Q: Which surface of the target does this binder cover?

A: The target is a bacterial proteinase inhibitor I42 chagasin domain-containing protein. The binder, an 83-residue helical minibinder, lays helix 1 across its strands and helix 3 against two neighboring loops.

Q: Here is the target: MKVKAGEEFTISLKANPTTGYGWQLVSPLDPNLLKLMGSRFERKPSQQKLMGAGGHTVWTFKALGPGKADLLFHYQRPWEKDQEPARRKSFTVVID

And the starting binder: HITAADVFVPASLVATLLRMPGESAFKTAQAKFKTVLKNFKRLVKAGEVTPDHKRFITKYIAYLKVEMAKKAIELEKERLANQ

Here is the predicted structure of the unmutated complex.
Amino acid sequence: MKVKAGEEFTISLKANPTTGYGWQLVSPLDPNLLKLMGSRFERKPSQQKLMGAGGHTVWTFKALGPGKADLLFHYQRPWEKDQEPARRKSFTVVID
Amino acid sequence: HITAADVFVPASLVATLLRMPGESAFKTAQAKFKTVLKNFKRLVKAGEVTPDHKRFITKYIAYLKVEMAKKAIELEKERLANQ
């Protein structure tokens, strides 16, 4: 994905945060390239009422300077140390 | 209405912030951890927690406490090494 320095952007990841599973950013975050601005969980009431509490975790970042950053997310319960993550997602961010 | 997600979502943010370098990220993680504790208390008071949710949240909080302590030690060692 391509963004410009100074832009905010989002990464939306499918999640059900009711059982201790959650997305964790497991790659290093270079403070010269990206700032994590926050995260929120979103659910559309009309689409989720029949399937329980699922939705999306939305991560907001700010691009700070030009470069290339790799973001790696794991979907896991972090206290379960000896288990592989249930899901992995990776993103390459090119900042101009 | 408060739900278990209001605890788990900020808890995962604390875990992420604790993996980032620098004292600024650590201070932000400490503030978010207070939010985790506050929201857990609210969830229990509202009667919105199952026994499984209580068990999972308690384990998550214990995990975060250990990770925060490890990070505090790491940052203090870096501070002393730079004197």
């Amino acid at each position: 994905m391509k963004v410009k320095a100074g832009e905010e952007f989002t990464i939306s990841l499918k999640a059900n945060p009711t059982t201790g599973y959650g997305w964790q950013l497991v790659s290093p975050l270079d403070p010269n390239l990206l700032k994590l601005m926050g995260s929120r969980f979103e659910r559309k009431p009309s689409q989720q009422k029949l399937m329980g509490a699922g939705g999306h975790t939305v991560w907001t970042f700010k691009a700070l300077g030009p470069g290339k950053a790799d973001l790696l997310f794991h979907y896991q319960r972090p206290w379960e140390k000896d288990q592989e993550p249930a899901r992995r997602k990776s993103f390459t961010v090119v900042i101009d | 209405h408060i739900t278990a997600a209001d605890v788990f979502v900020p808890a995962s943010l604390v875990a992420t912030l604790l993996r980032m370098p620098g004292e600024s990220a650590f201070k932000t993680a400490q503030a978010k951890f207070k939010t985790v504790l506050k929201n857990f208390k609210r969830l229990v008071k509202a009667g919105e927690v199952t026994p499984d949710h209580k068990r999972f949240i308690t384990k998550y909080i214990a995990y975060l406490k250990v990770e925060m302590a490890k990070k505090a030690i790491e940052l203090e060692k870096e501070r002393l090494a730079n004197q």

What are the comparisons based on?

A: Every structure and binding outcome here is computed rather than measured. Each candidate is compared with the baseline, the best design so far, and its swaps carry forward only if it improves on it.

Q: Does A4→I + P21→G + F56→Y cost any predicted binding?

A: No, predicted binding holds. Binder I4 gains target T18, G21 gives up a faint touch on target L29, and Y56 keeps target R77 and W79 but loses T19. These small changes may offset each other.

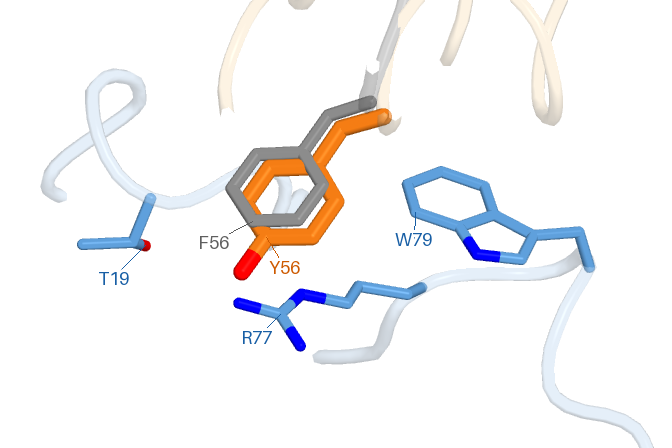
F56→Y beside target T19, R77 and W79, with the old side chain gray, the new one orange and target residues blue. In every panel, a dashed line is a polar contact in that particular model; the text goes by what most predictions agree on, which may be fewer bonds.

Q: Would one anticipate a drop in predicted binding from A5→Q + R19→Q + Y63→Q?

A: Yes, binding is predicted to be far weaker. In the baseline, these positions meet target P17, V26 and the P78/W79 pair, respectively. With three glutamines the binder has no reliable placement, so no single swap can be blamed.

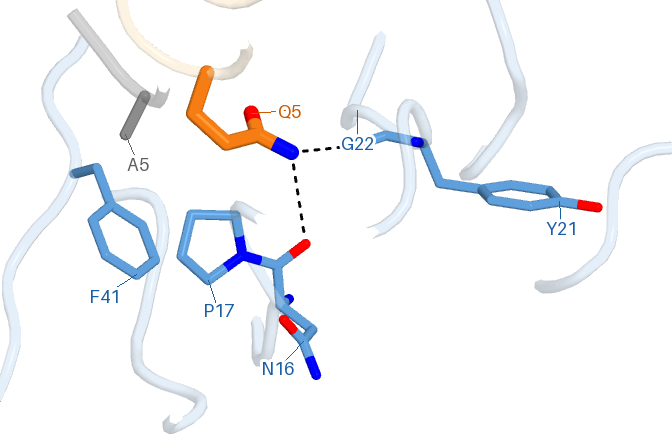
A5→Q near target P17 and F41.

Q: Would you expect R19→K + A31→K + F56→N to loosen the hold?

A: No, the expected hold is about the same. Binder K19 loses the hydrogen bond to target V26's backbone, N56 keeps only target W79, and K31 in helix 2 makes no lasting contact. The lost interactions appear dispensable here.

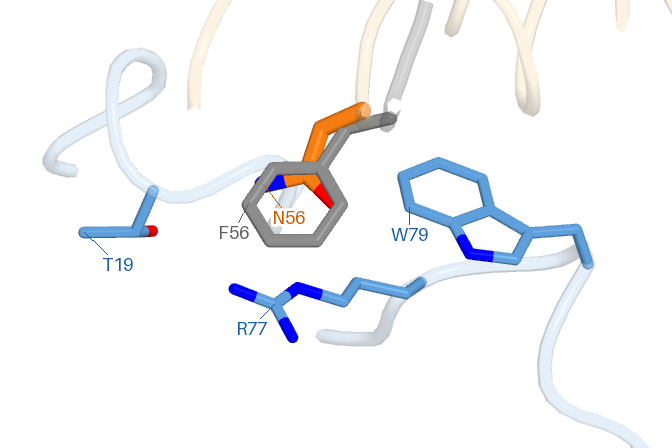
F56→N beside target T19, R77 and W79.

Q: Does A5→N + A15→F + K59→R outperform the baseline?

A: No, it is predicted to underperform. Binder N5 adds target F41, F15 settles against target Q24 and P78, and R59 keeps target W79, while binder M20 loses target L29. These contacts, mostly gains, don't explain the decline.

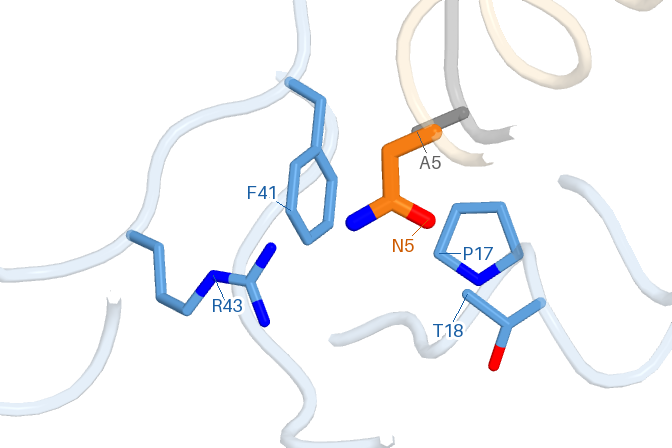
A5→N near target P17 and F41.

Q: Say we make F8→H + R19→G + Y60→K. Gain, loss or no real change?

A: A large predicted loss, with no dependable pose. Binder F8 had covered target P17, T18 and G20, and Y60 target P78 and W79. More polar replacements may suit those patches poorly, while glycine removes the side chain that reached target V26.

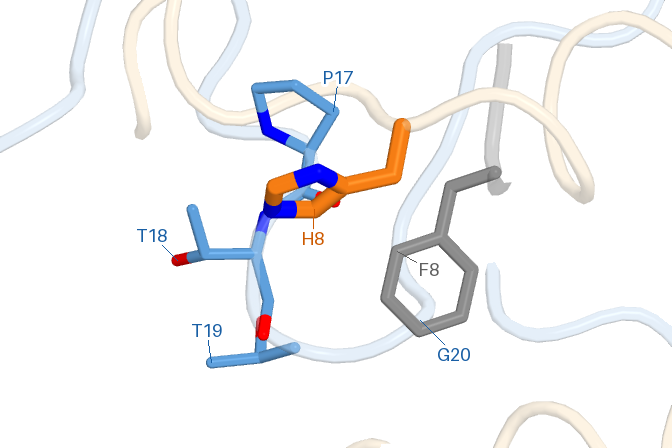
F8→H, laid onto the earlier pose, near target P17, T18 and G20.

Q: Is L13→N + R19→W + Y63→M predicted to bind better?

A: No, it is predicted to be far worse. The original side chains met target L36, V26 and P78/W79, respectively. The candidate cannot be placed with confidence, leaving the cause unresolved.

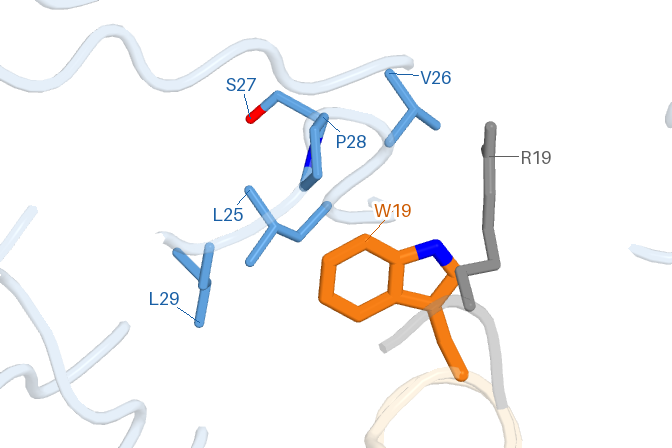
R19→W near target L25, V26 and L29.

Q: Does F8→Y + R19→N + Y63→R cost us anything?

A: Yes, much of the predicted binding is lost, and no clear pose emerges. The added hydroxyl may crowd the target's P17 loop, asparagine may fall short of target V26, and arginine removes a ring from target P78 and W79.

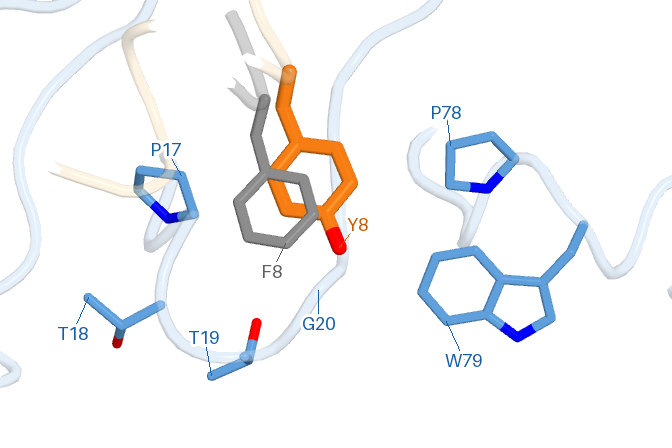
F8→Y near target P17, G20, P78 and W79.

Q: Would L13→N + R19→Y be expected to bind less well?

A: No, it is expected to bind far better, and this becomes the baseline. The pose shifts. Binder Y19 trades target V26 for L25, L29 and L36, and hydrogen-bonds to target S27's backbone. Binder N13 leaves target L36 and only grazes S39 and R40, while binder T16 gains a hydrogen bond to target S39. A ring among three leucines plausibly helps, though neither swap is isolated.

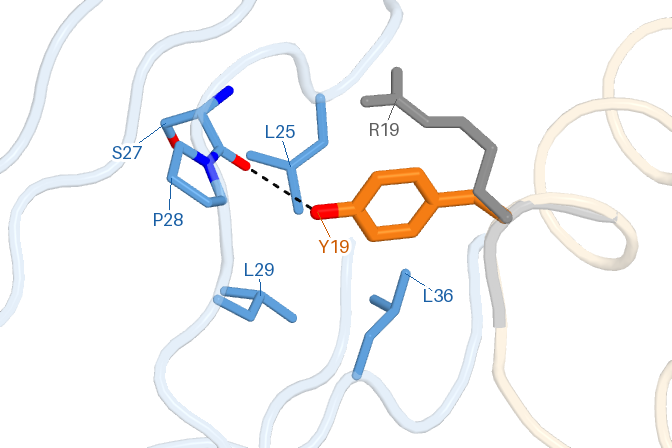
R19→Y, with the old binder laid onto the new pose, near target L25, S27, L29 and L36.

Q: Would you expect Y19→R + M20→N + F56→P to loosen the hold?

A: No, the modelled hold barely changes. In a shifted pose, binder R19 leaves the leucines and hydrogen-bonds to target S39 and W23's backbone. Binder N20 trades target L36 through G38 for a bond to S39's backbone, and P56 retains only target W79. Polar bonds may compensate for lost packing.

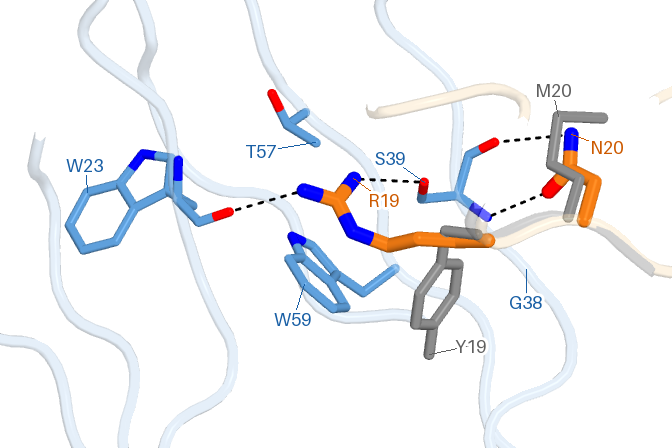
Y19→R + M20→N, with the old binder laid onto the new pose, near target W23, S39 and W59.

Q: Does S12→N + A31→K + F56→N outperform the baseline?

A: Yes, it is predicted to, and all three swaps carry forward. Binder N12 brushes target P17, Y21 and G22, where serine had no stable contact. Binder K31 stays unengaged, N56 keeps only target W79, and T3 gains target M51. The last two swaps appeared in an earlier tie, which suggests N12 matters without proving it.

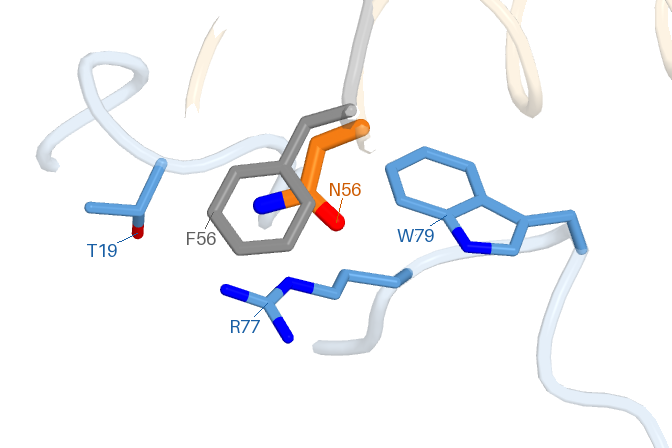
F56→N beside target T19, R77 and W79.

Q: Say we make F8→I + N12→Q + Y63→T. Gain, loss or neither?

A: A large computed loss, with no trustworthy placement. Binder F8 and N12 had faced the target's P17 region, and Y63 its P78/W79 pair. Short, branched side chains may be poor substitutes for the two rings.

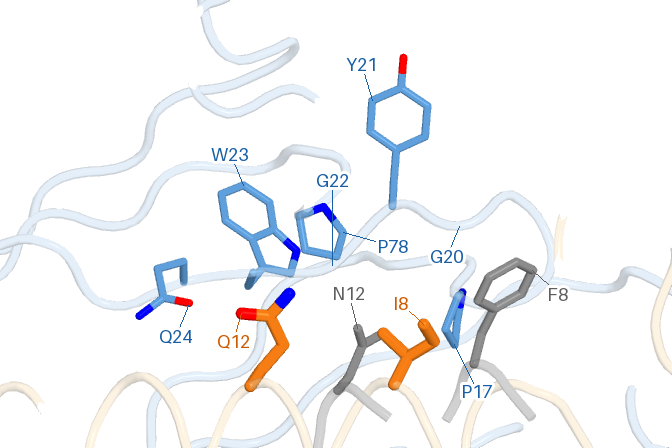
F8→I + N12→Q near target P17, G20, Y21 and G22.

Q: Is M20→F + N56→I + Y63→E predicted to be the better binder?

A: No, it is predicted to be far worse, and its pose is uncertain. Binder M20 had lain along target L36 through G38, with N56 and Y63 on target W79. Glutamate beside that tryptophan could be costly, though the other swaps may contribute.

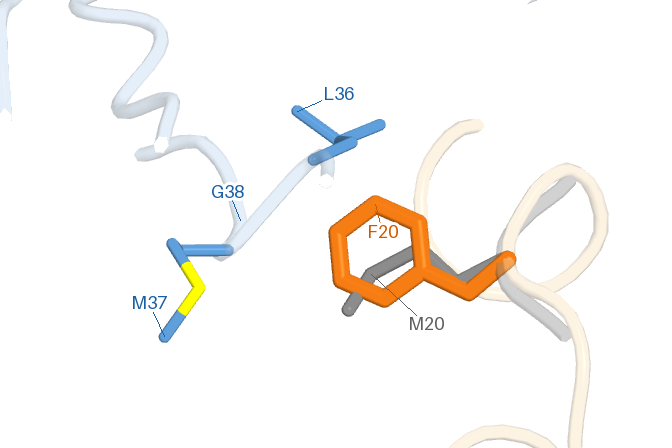
M20→F, laid onto the earlier pose, near target L36, M37 and G38.

Q: Does F8→K + M20→S + Y60→V cost any predicted binding?

A: Yes, predicted binding falls sharply, leaving no convincing pose. The swaps alter packing at the target's P17 loop, L36 strand and P78/W79 pair together, probably removing too much nonpolar surface.

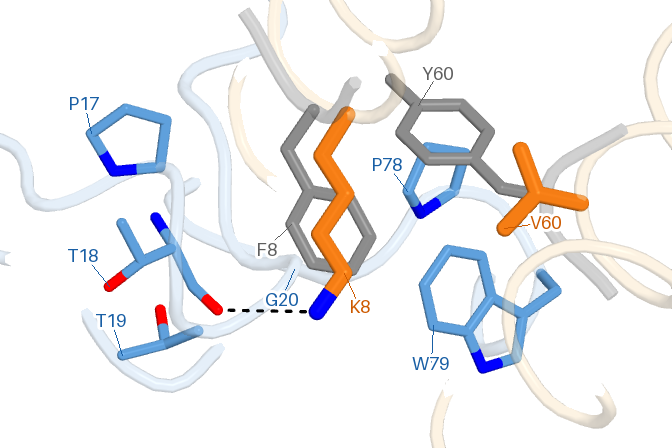
F8→K + Y60→V near target P17, T18, P78 and W79.

Q: Would one anticipate a drop in predicted binding from Y19→D + N56→F?

A: Yes, binding is expected to be much weaker. Binder D19 loses the target leucines and the S27 bond, while F56 regains target R77. Since earlier baselines carried F56, the likelier cause is a short, charged aspartate facing a hydrophobic patch.

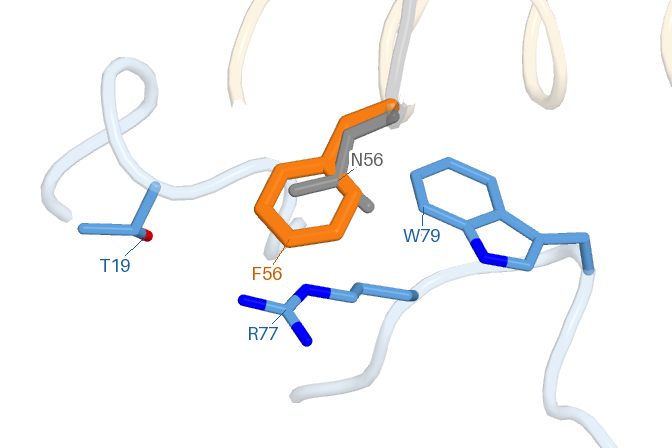
N56→F beside target T19, R77 and W79.

Q: Would you expect F8→I + N12→Q + Y60→Q to loosen the hold?

A: Yes, it is expected to loosen. Binder I8 loses target T19 and G20, and Q60 loses target P78. Binder Q12 gains a hydrogen bond to target Y21's backbone, apparently too little to replace two rings.

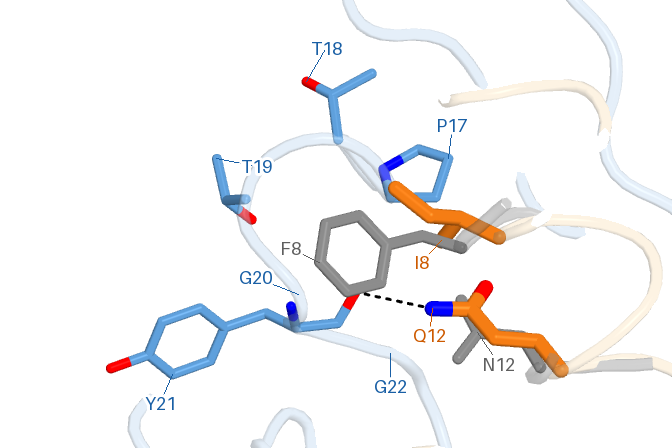
F8→I + N12→Q near target P17, T18 and Y21.

Q: Does V9→Y + Y60→G outperform the baseline?

A: No, it is predicted to fall far short, with no settled pose. Tyrosine may be too bulky where binder V9 met target P17 and F41, and glycine offers target P78 and W79 no side chain.

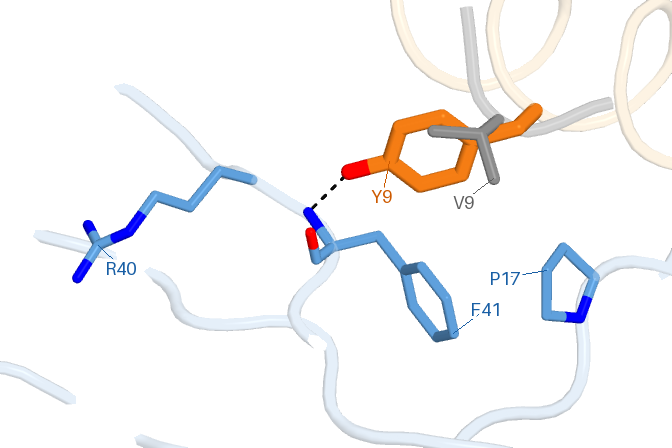
V9→Y near target P17, R40 and F41.

Q: Say we make F8→L + T16→V. Gain, loss or no real change?

A: A large predicted loss. Binder L8 keeps most of the ring's partners, dropping target T19. Binder V16 touches target S39 and W59 but lacks threonine's hydroxyl, and the S39 hydrogen bond disappears. Either change could matter.

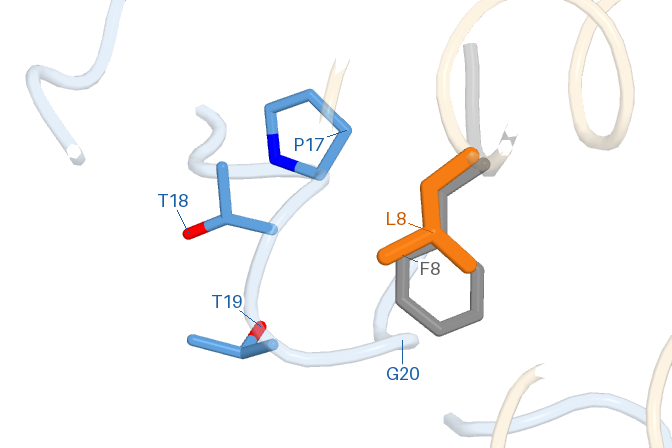
F8→L near target P17, T18, T19 and G20.

Q: Is F8→L + V9→I + M20→R predicted to bind better?

A: No, it is predicted to be worse. The pose shifts, and binder L8 and I9 both leave target P17, touching only T18. Binder R20 loses target L36 and M37 and sits near target R40, where like charges may repel.

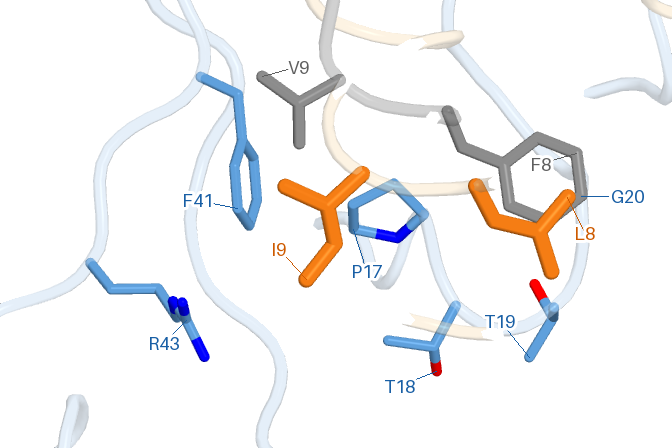
F8→L + V9→I near target P17, T18 and F41.

Q: Does N13→F + T16→S + H53→Q cost us anything?

A: No, it gains predicted binding and becomes the baseline. In a shifted pose, binder F13 spreads over target L36 through S39, a strand asparagine only skimmed. Binder S16 hydrogen-bonds to target L25's backbone instead of S39, and Q53 preserves histidine's bond to target T18's backbone. The ring's broad coverage may help, but the swaps aren't separated.

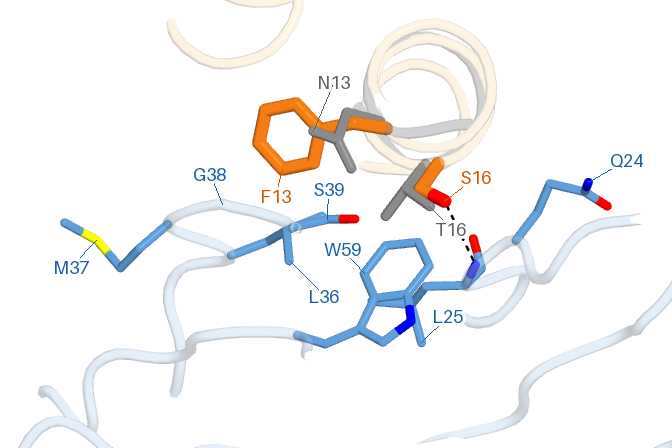
T16→S + N13→F, with the old binder laid onto the new pose, near target L25, L36, S39 and W59.

Q: Which design is best overall?

A: This one, predicted to bind far better than the start, with a confidently modelled interface: HITAADVFVPANFVASLLYMPGESAFKTAQKKFKTVLKNFKRLVKAGEVTPDQKRNITKYIAYLKVEMAKKAIELEKERLANQ

It carries S12→N + L13→F + T16→S + R19→Y + A31→K + H53→Q + F56→N.

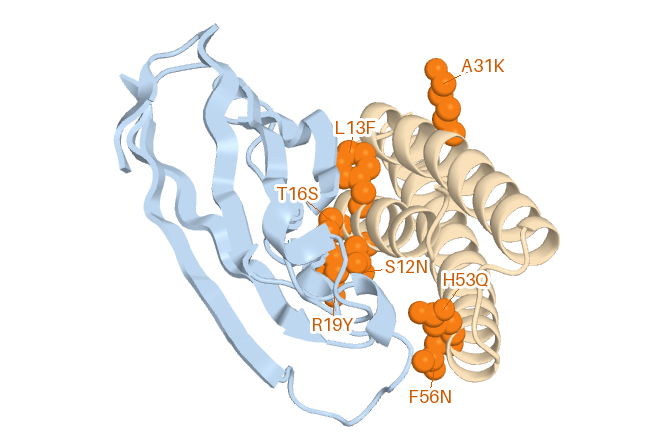
The whole final complex, target pale blue and binder pale orange, with side chains that differ from the start as orange spheres.

Q: What does this target want from a binder?

A: The predictions favor aromatic rings on its proline-bearing loops: binder F8 against target P17, T18 and G20, and binder Y60 and Y63 against target P78 and W79. Every candidate replacing one fares worse, though always alongside other swaps.

Along binder helix 1, they favor compact V9 by target F41, polar N12 bonding to target Q24, broad F13 over the target's L36 strand, and a small hydroxyl side chain at 16. Tyrosine suits binder position 19, though its partners depend on the pose and it ends up on target V26. Binder M20 supplies flexible nonpolar packing on target L25 and L29, while binder position 56 tolerates varied side chains.

The predictions argue against stripping those rings, putting aspartate at binder position 19, or bringing positive charge near target R40.